# Mutating a nanobody against an archaeal DUF424 protein

The starting design is a 122-residue nanobody for which modelling finds no reliable placement on its target, a DUF424 domain-containing protein from Archaea. Every structure and every verdict on binding here comes from computation, with nothing measured.

The target sequence: MIYVKIHDTDEGTIIAMCDESLIGKVLEEGDLVIDLKDYSDFYVGDLVDPESIELPEHQKFNSANIVGKEAVETAIRQNLIKAENINKVMDVPYAHAYWMNPE

The starting nanobody: QVQLQESGGGLVQPGGSLRLSCAASGFTYIAFAMSWVRQAPGEGREWVSDIPFAGAVMYYADSVKGRFTIARDNVKNTLYLLMDSLKSDDTAVYYCARVDFDPETGKLEKYWGQGTQVTVSS

Numbering runs sequentially along each chain and follows no antibody scheme. Target residues are always identified as such, and all others belong to the binder, whose binding loops are CDR1, CDR2 and CDR3.

1. Can you tell me if Phe53Gln, Ala54Gly and Phe101Tyr compromise binding? They don't; they are predicted to strengthen it, and this variant becomes the running best. The nanobody now takes up a definite position. In CDR2, Gln53 lies against target Phe42 and hydrogen-bonds to target Ser63 and Tyr98, bonds a phenylalanine side chain cannot make. Gly54 grazes target Tyr39 and Phe42, while Tyr101 in CDR3 rests on target Tyr98. The mutations arrive together, so the credit belongs to the set.

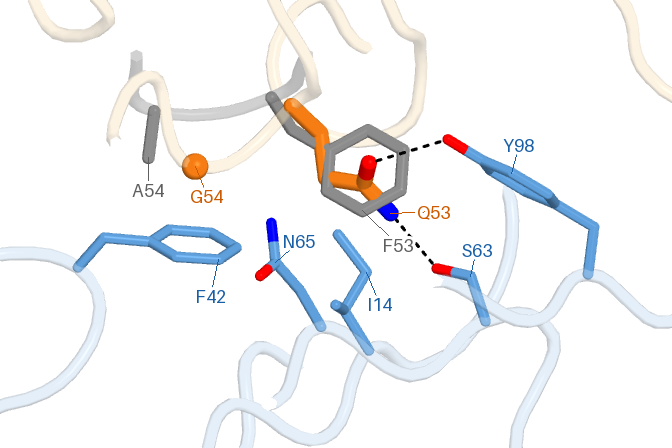
Phe53Gln and Ala54Gly near target Phe42, Ser63 and Tyr98, with old side chains in gray, new ones in orange and target residues in blue. Dashes in these pictures mark polar contacts in a single prediction; a bond that most other predictions lack is treated as absent in the text.

2. Suppose Ala31Val, Gly54Arg, Met58Glu and Tyr101Leu were introduced. What would happen to binding? It is predicted to weaken sharply, with no dependable pose left. In the running best, Met58 pairs its backbone with target Val33 and packs against that residue and target Tyr39, while Ala31 and Tyr101 meet target Glu11 and Tyr98, respectively. Glutamate may suit methionine's greasy patch poorly, and arginine may need more room than Gly54 leaves.

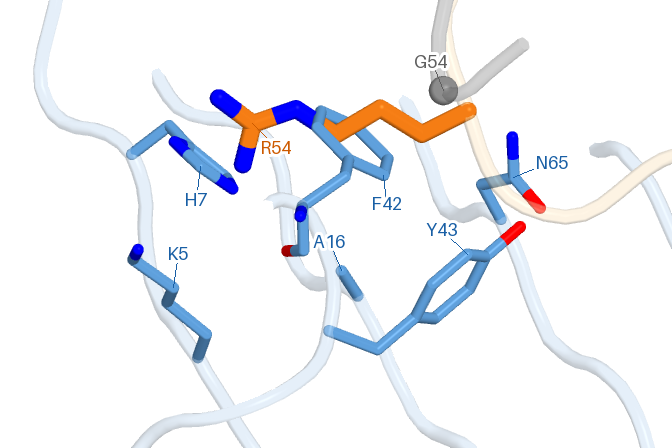
Gly54Arg laid onto the earlier pose, near target His7, Phe42 and Tyr43.

3. Does the variant with Ala56Lys, Val57Phe and Tyr59Arg enhance binding? No, it greatly reduces predicted binding, and the placement becomes uncertain. Before the change, Ala56 makes a backbone hydrogen bond with target Asp35 and nestles against target Leu36 and Tyr43. Val57 sits among target Ile34, Tyr94 and His96, and Tyr59 covers target Leu32 and bonds to target Tyr94. Added bulk and charge plausibly disrupt this closely fitted stretch.

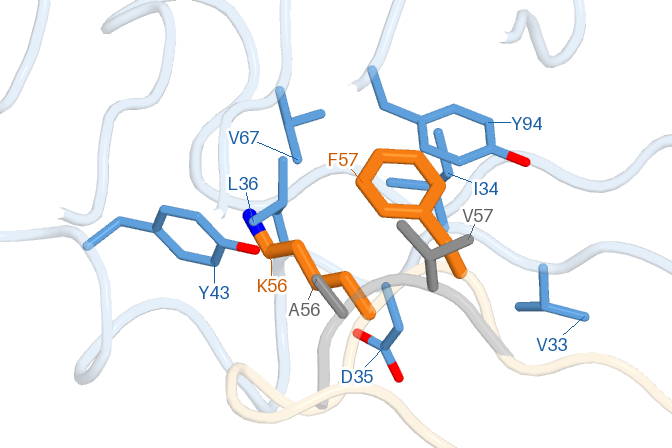
Val57Phe and Ala56Lys laid onto the earlier pose, near target Ile34, Asp35, Tyr43 and Tyr94.

4. Does the variant with Phe27His, Ile30Leu, Phe32Tyr and Met58Trp outperform the running best? No, it is computed to underperform badly and cannot be placed with confidence. In the running best, Phe27 and Ile30 only skim the target, and Phe32 leans on target Glu11. Met58 is more closely engaged, so a broad tryptophan disturbing its backbone pairing with target Val33 is a reasonable suspect, though an unproven one.

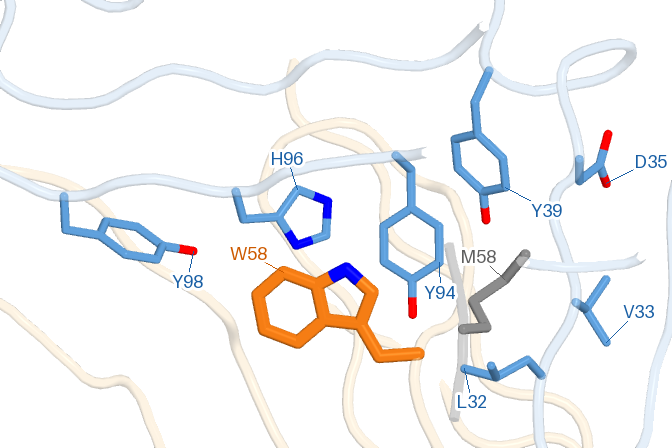
Met58Trp laid onto the earlier pose, near target Val33, Asp35 and Tyr39.

5. Do Ala31Asn, Phe32Tyr, Pro52Ser and Val57Ile strengthen binding? Yes, predicted binding is much stronger, and all four are carried forward. Where alanine and phenylalanine simply lay against target Glu11, Asn31 adds a hydrogen bond to target Thr9 and Tyr32 adds one to target Glu11, as does the unchanged Thr28. Ile57 keeps valine's partners, target Ile34, Tyr94 and His96, while Ser52 touches that histidine more lightly than proline did. Some contacts go, including Gln53's bond to target Tyr98 and Met58's packing on target Tyr39. Matching polar groups to a polar target loop may outweigh those losses.

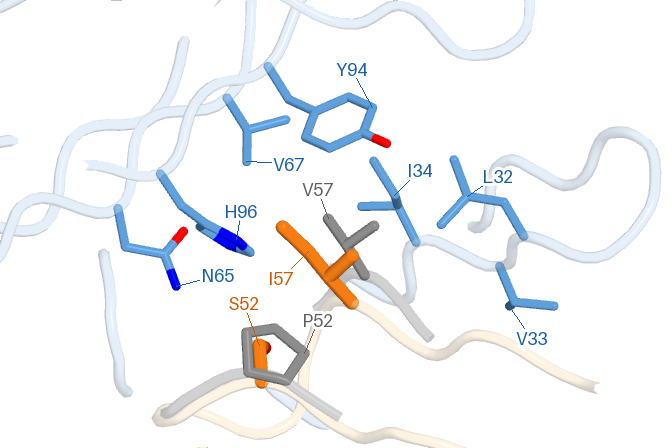
Val57Ile and Pro52Ser beside target Ile34, Asn65, Tyr94 and His96.

6. Can you tell me if Asn31Gly, Gln53Phe, Gly54Phe and Ile57Thr compromise binding? Yes, modelled binding is severely compromised, and no clear pose survives. The variant removes the amides that bond to target Thr9 and Ser63, and puts a ring at position 54, beside target Tyr39 and Phe42. It also makes position 57 smaller and more polar. Lost hydrogen bonds and crowding could both contribute.

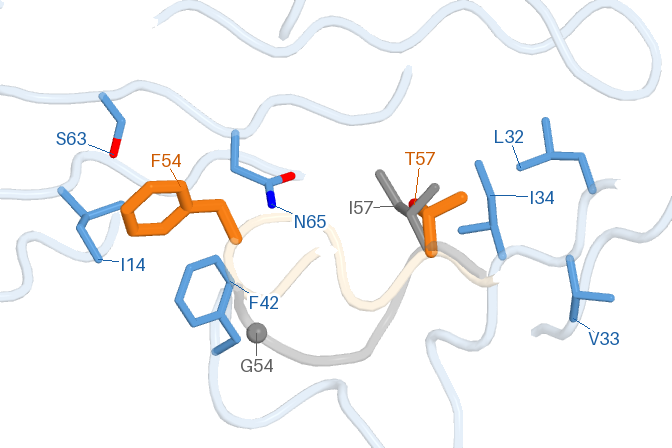
Ile57Thr and Gly54Phe laid onto the earlier pose, near target Ile14, Ile34 and Phe42.

7. Suppose the binder took on Gly54Leu, Gly55Trp, Ile57Tyr and Tyr59Met. What would happen? Binding would be expected to fall steeply, as the model no longer settles on an arrangement. Both glycines lie lightly against target Tyr39, where their small size and flexible backbone may help CDR2 turn. Tyrosine may overfill Ile57's place against target Ile34, and methionine lacks the hydroxyl that Tyr59 offers target Tyr94.

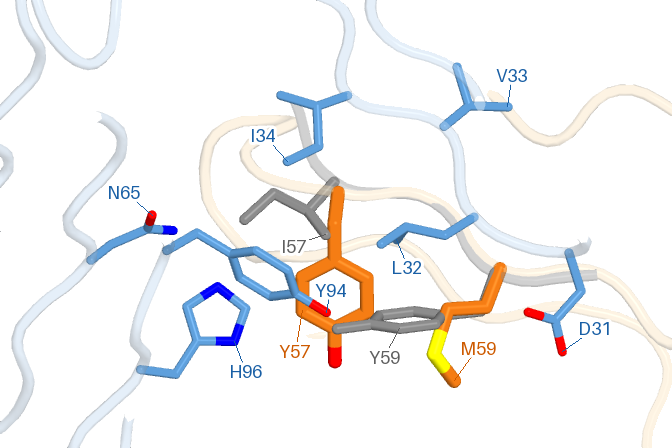
Ile57Tyr and Tyr59Met laid onto the earlier pose, near target Leu32, Ile34 and Tyr94.

8. Does the variant with Thr28Leu, Asn31Tyr, Gln53Ser and Ala56His enhance binding? No, computed binding drops a long way, leaving the pose in doubt. Thr28 and Asn31, which hold the target loop at Thr9 and Glu11, both give way to larger residues. Serine may be too short to reach target Ser63 as Gln53 does, and histidine may not fit where Ala56 meets target Tyr43.

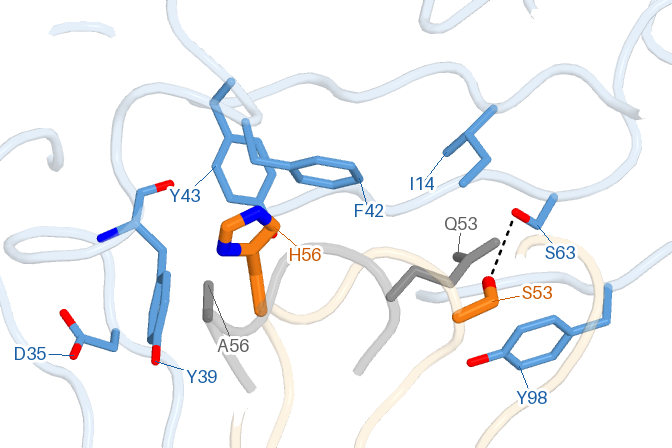
Ala56His and Gln53Ser near target Asp35, Tyr43 and Ser63.

9. Does the variant with Phe27Lys, Ala56Glu, Met58Phe and Asp102Phe outperform the running best? No, it falls far short in the prediction and has no trustworthy placement. Phe27 and Asp102 have little or no target contact to lose. Ala56 and Met58, however, pair their backbones with target Asp35 and Val33. A glutamate close to that aspartate could be repelled, and a rigid ring at 58 could strain the pairing.

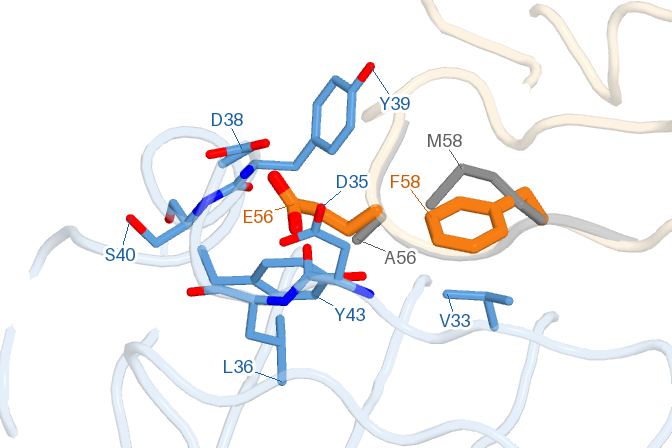
Ala56Glu and Met58Phe laid onto the earlier pose, near target Val33, Asp35 and Tyr43.

10. Do Tyr29Phe, Leu108Asn and Lys110Tyr strengthen binding? Yes, they strengthen predicted binding, and this variant becomes the running best. Position 29 is in CDR1 and the others are in CDR3, but none touches the target consistently, before or after. The contacts do not explain the gain, and an effect on loop shape is only a possibility.

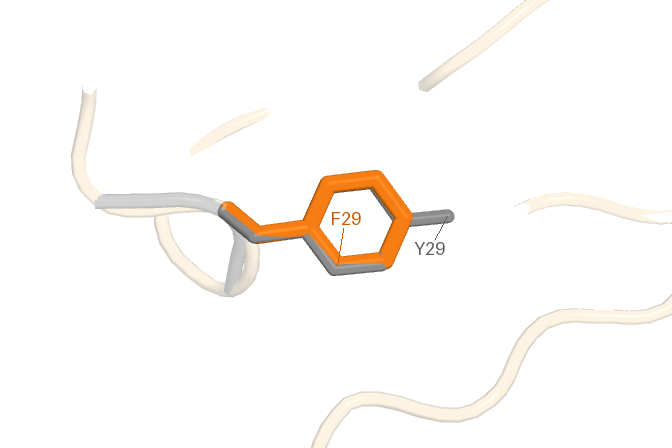
Tyr29Phe, with no target residue close enough to be drawn.

11. Can you tell me if Ile30Tyr, Gly55Trp and Ala56Leu compromise binding? Yes, heavily, according to a prediction that no longer yields a firm pose. Each mutation enlarges a residue facing an aromatic ring: Ile30 meets target Phe42, Gly55 brushes target Tyr39, and Ala56 sits against target Tyr43. Hydrophobic side chains generally like such company, so the likelier difficulty is lack of space.

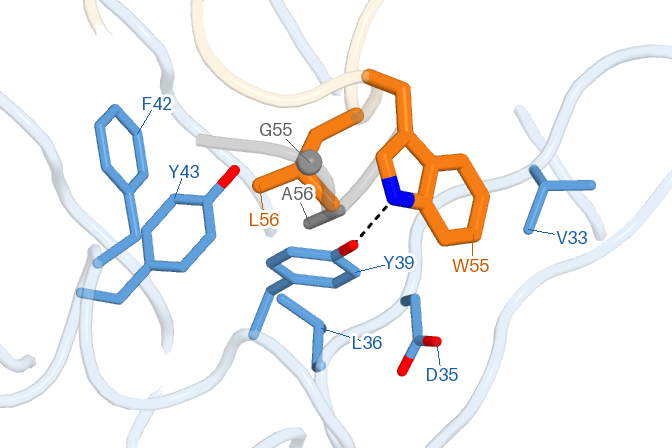
Ala56Leu and Gly55Trp near target Tyr39, Phe42 and Tyr43.

12. Suppose Asn31Ala, Ser52Pro, Gly54Ala and Ile57Thr were introduced. How would binding respond? It is predicted to weaken greatly, and the nanobody loses its defined position. Alanine gives up Asn31's hydrogen bond to target Thr9, yet Ala31 and Pro52 were both present in the well-placed first variant. Suspicion therefore shifts to threonine against target Ile34, or to position 54, where even a methyl group might hinder the turn of the loop.

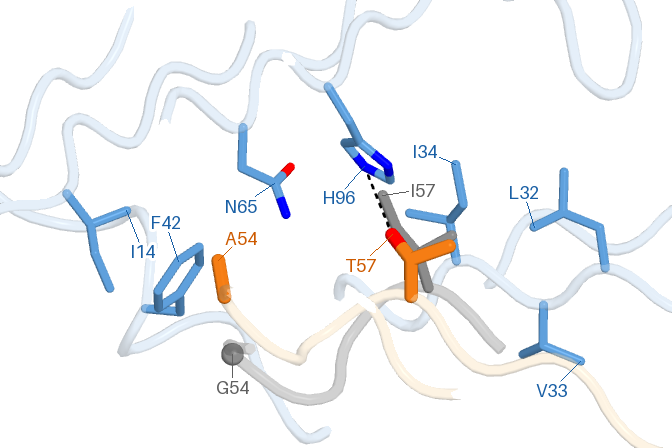
Ile57Thr and Gly54Ala near target Ile34, Phe42 and His96.

13. Does the variant with Asn31Gly, Ala33Ile and Ile57Thr enhance binding? No, predicted binding is essentially unaltered, and the running best stays. Gly31 loses the bond to target Thr9, while Ile33 reaches target Tyr98 from a position that had no steady contact. Thr57 lets go of target Tyr94 but stays on target Ile34 and hydrogen-bonds to target His96. Gains may be offsetting losses. Since threonine is tolerated here, position 54 looks the stronger suspect in variants 6 and 12.

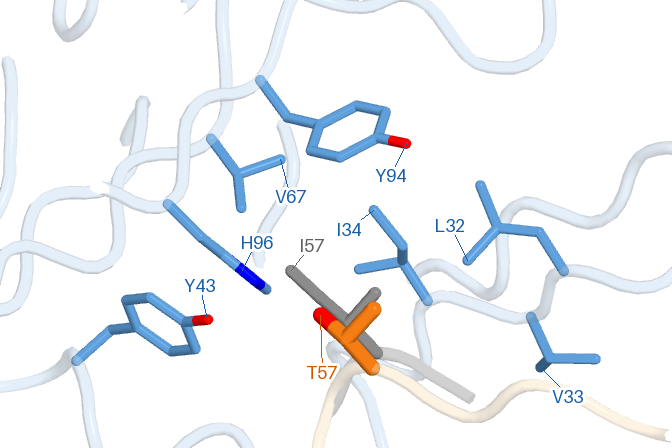
Ile57Thr among target Ile34, Tyr94 and His96.

14. Does the variant with Tyr32His, Ser52Thr, Met58Arg and Tyr101Ala outperform the running best? No, it underperforms in the model. Arg58 keeps the backbone pairing with target Val33 and adds a salt bridge to target Asp35, and Thr52 settles against target His96. His32 still bonds to target Glu11 but lacks tyrosine's packing, and Ala101 offers target Tyr98 a methyl in place of a ring. The lost aromatic surface may cost more than the salt bridge returns.

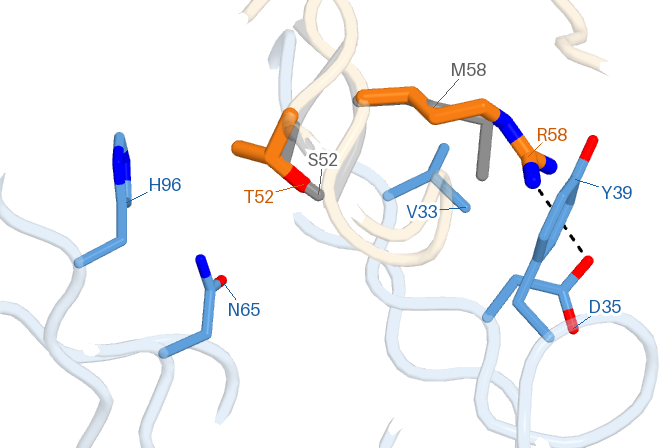
Met58Arg and Ser52Thr beside target Val33, Asp35 and His96.

15. Do Phe27Arg, Gln53Ile and Met58Lys strengthen binding? No, computed binding gets weaker. Arg27 turns a glancing contact with target Glu11 into a salt bridge, and Lys58 forms another with target Asp35. But Lys58 stops packing on target Val33, though the backbone bond holds, and Ile53 trades the hydrogen bond to target Ser63 for contact with target Phe42 and Tyr98. Surface salt bridges often yield little because both charges must shed water, which may apply here.

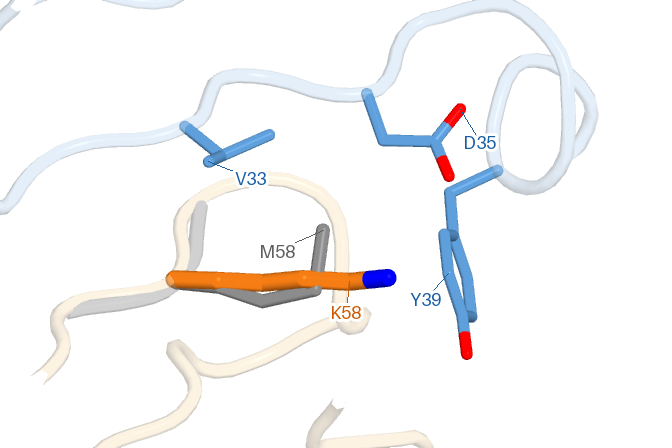
Met58Lys beside target Val33, Asp35 and Tyr39.

16. Can you tell me if Phe27Tyr, Gly54Tyr and Tyr59Ala compromise binding? Yes, predicted binding suffers greatly. Ala59 loses the hydrogen bond to target Tyr94 and scarcely reaches target Leu32. Tyr54 gains packing on target His7 and Phe42, but Ile30 loses its own hold on that phenylalanine, suggesting that the new ring displaces it. Position 27 remains marginal beside target Glu11, so the other two mutations are the likelier causes.

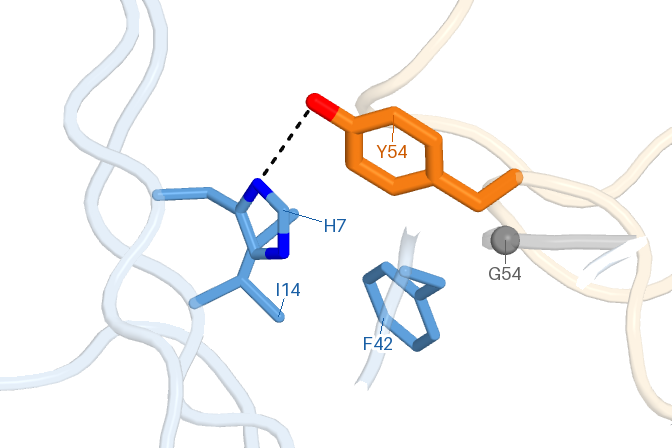
Gly54Tyr beside target His7, Ile14 and Phe42.

17. Suppose Thr28Lys, Gly54Ala, Ala56Ile and Met58Glu were introduced. What would become of binding? It is expected to be far weaker, with no convincing pose. Lysine replaces the compact threonine lying on target Thr9 and Glu11, and the small residues at 54 and 56 both grow. Glu58 also puts a negative charge where arginine and lysine could reach target Asp35, so repulsion may add to crowding.

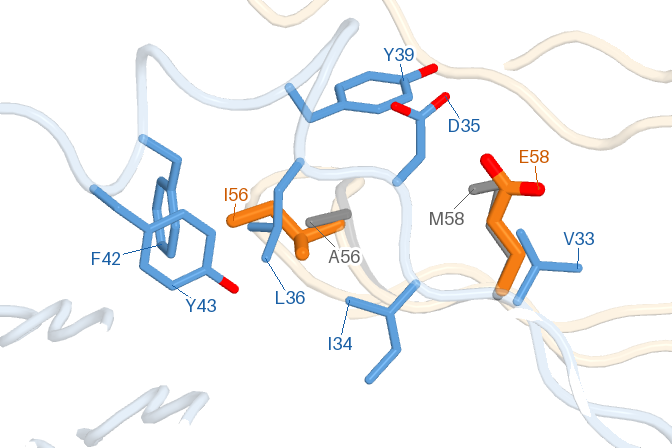
Ala56Ile and Met58Glu laid onto the earlier pose, near target Val33, Asp35 and Tyr43.

18. Does the variant with Asn31Ser, Ala33Ser and Ser52Leu enhance binding? No, modelled binding stays about the same, and the mutations are not kept. Ser31 preserves the hydrogen bond to target Thr9 without asparagine's packing, and Ser33 gains a bond to target Tyr98. Leu52 now presses on target His96 while Ile57 leaves it, and Gln53 picks up bonds to target Asn65 and His96. This region seems able to rearrange its contacts without net benefit.

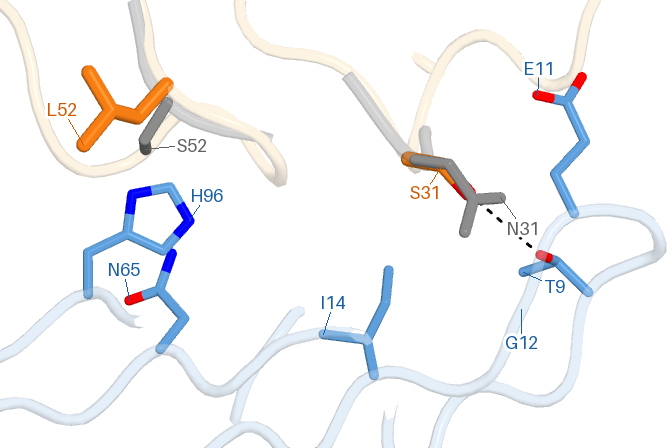
Asn31Ser and Ser52Leu near target Thr9, Glu11, Asn65 and His96.

19. Does the variant with Asn31Gly, Gly54Phe and Ile57Val outperform the running best? No, it is predicted to underperform by a wide margin. Phe54 lodges against target His7, Ile14 and Phe42, but CDR1 loosens: Gly31 loses the bond to target Thr9, Thr28 its backbone bond to target Glu11, and Ile30 its contact with target Phe42. Val57 no longer reaches target Tyr94. Since Gly31 and Val57 have each been tolerated before, the ring at 54 is plausibly prying CDR1 away.

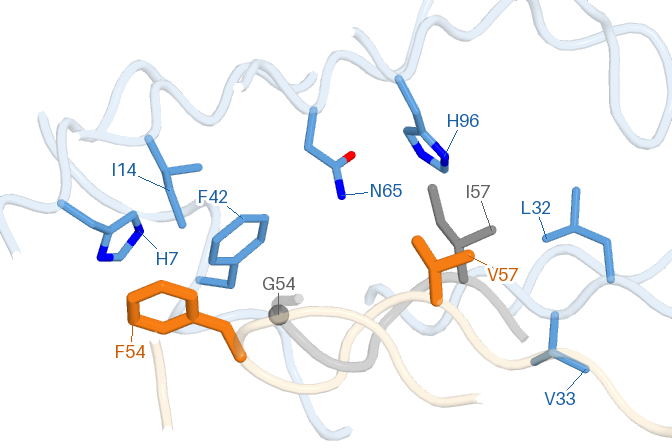
Ile57Val and Gly54Phe near target His7, Ile14, Phe42 and His96.

The best design overall is variant 10, predicted to bind far better than the start and with a confidently modelled interface. It combines Phe53Gln, Ala54Gly and Phe101Tyr from variant 1, Ala31Asn, Phe32Tyr, Pro52Ser and Val57Ile from variant 5, and its own Tyr29Phe, Leu108Asn and Lys110Tyr.

Its sequence: QVQLQESGGGLVQPGGSLRLSCAASGFTFINYAMSWVRQAPGEGREWVSDISQGGAIMYYADSVKGRFTIARDNVKNTLYLLMDSLKSDDTAVYYCARVDYDPETGKNEYYWGQGTQVTVSS

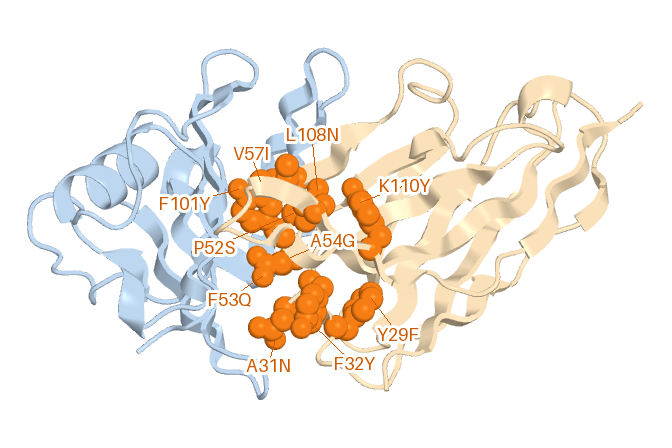
The whole final complex, with the target in pale blue, the binder in pale orange and side chains that differ from the start as orange spheres.

What, then, does this target want from a binder? The predictions favor a CDR2 that runs alongside a target strand, with the backbones of Ala56, Met58 and framework Tyr60 paired to target Asp35, Val33 and Asp31. Along it they favor a compact branched side chain at 57, flexible uncharged methionine at 58, and tyrosine at 59 for target Leu32 and Tyr94. Polar residues at 28, 31 and 32 suit target Thr9 and Glu11, and Gln53 suits target Ser63. Packing comes from Ile30 on target Phe42, Tyr101 on target Tyr98, and Pro103 on target Tyr98, Trp99 and Met100.

The predictions also favor keeping Gly54, Gly55 and Ala56 small, since every variant that enlarges one fares far worse. They disfavor aromatic rings at 57 or 58, either charge at 58, and replacing Tyr59, and the variants with new salt bridges bring no gain. Because the mutations always come in groups, each of these preferences is an inference from patterns across variants.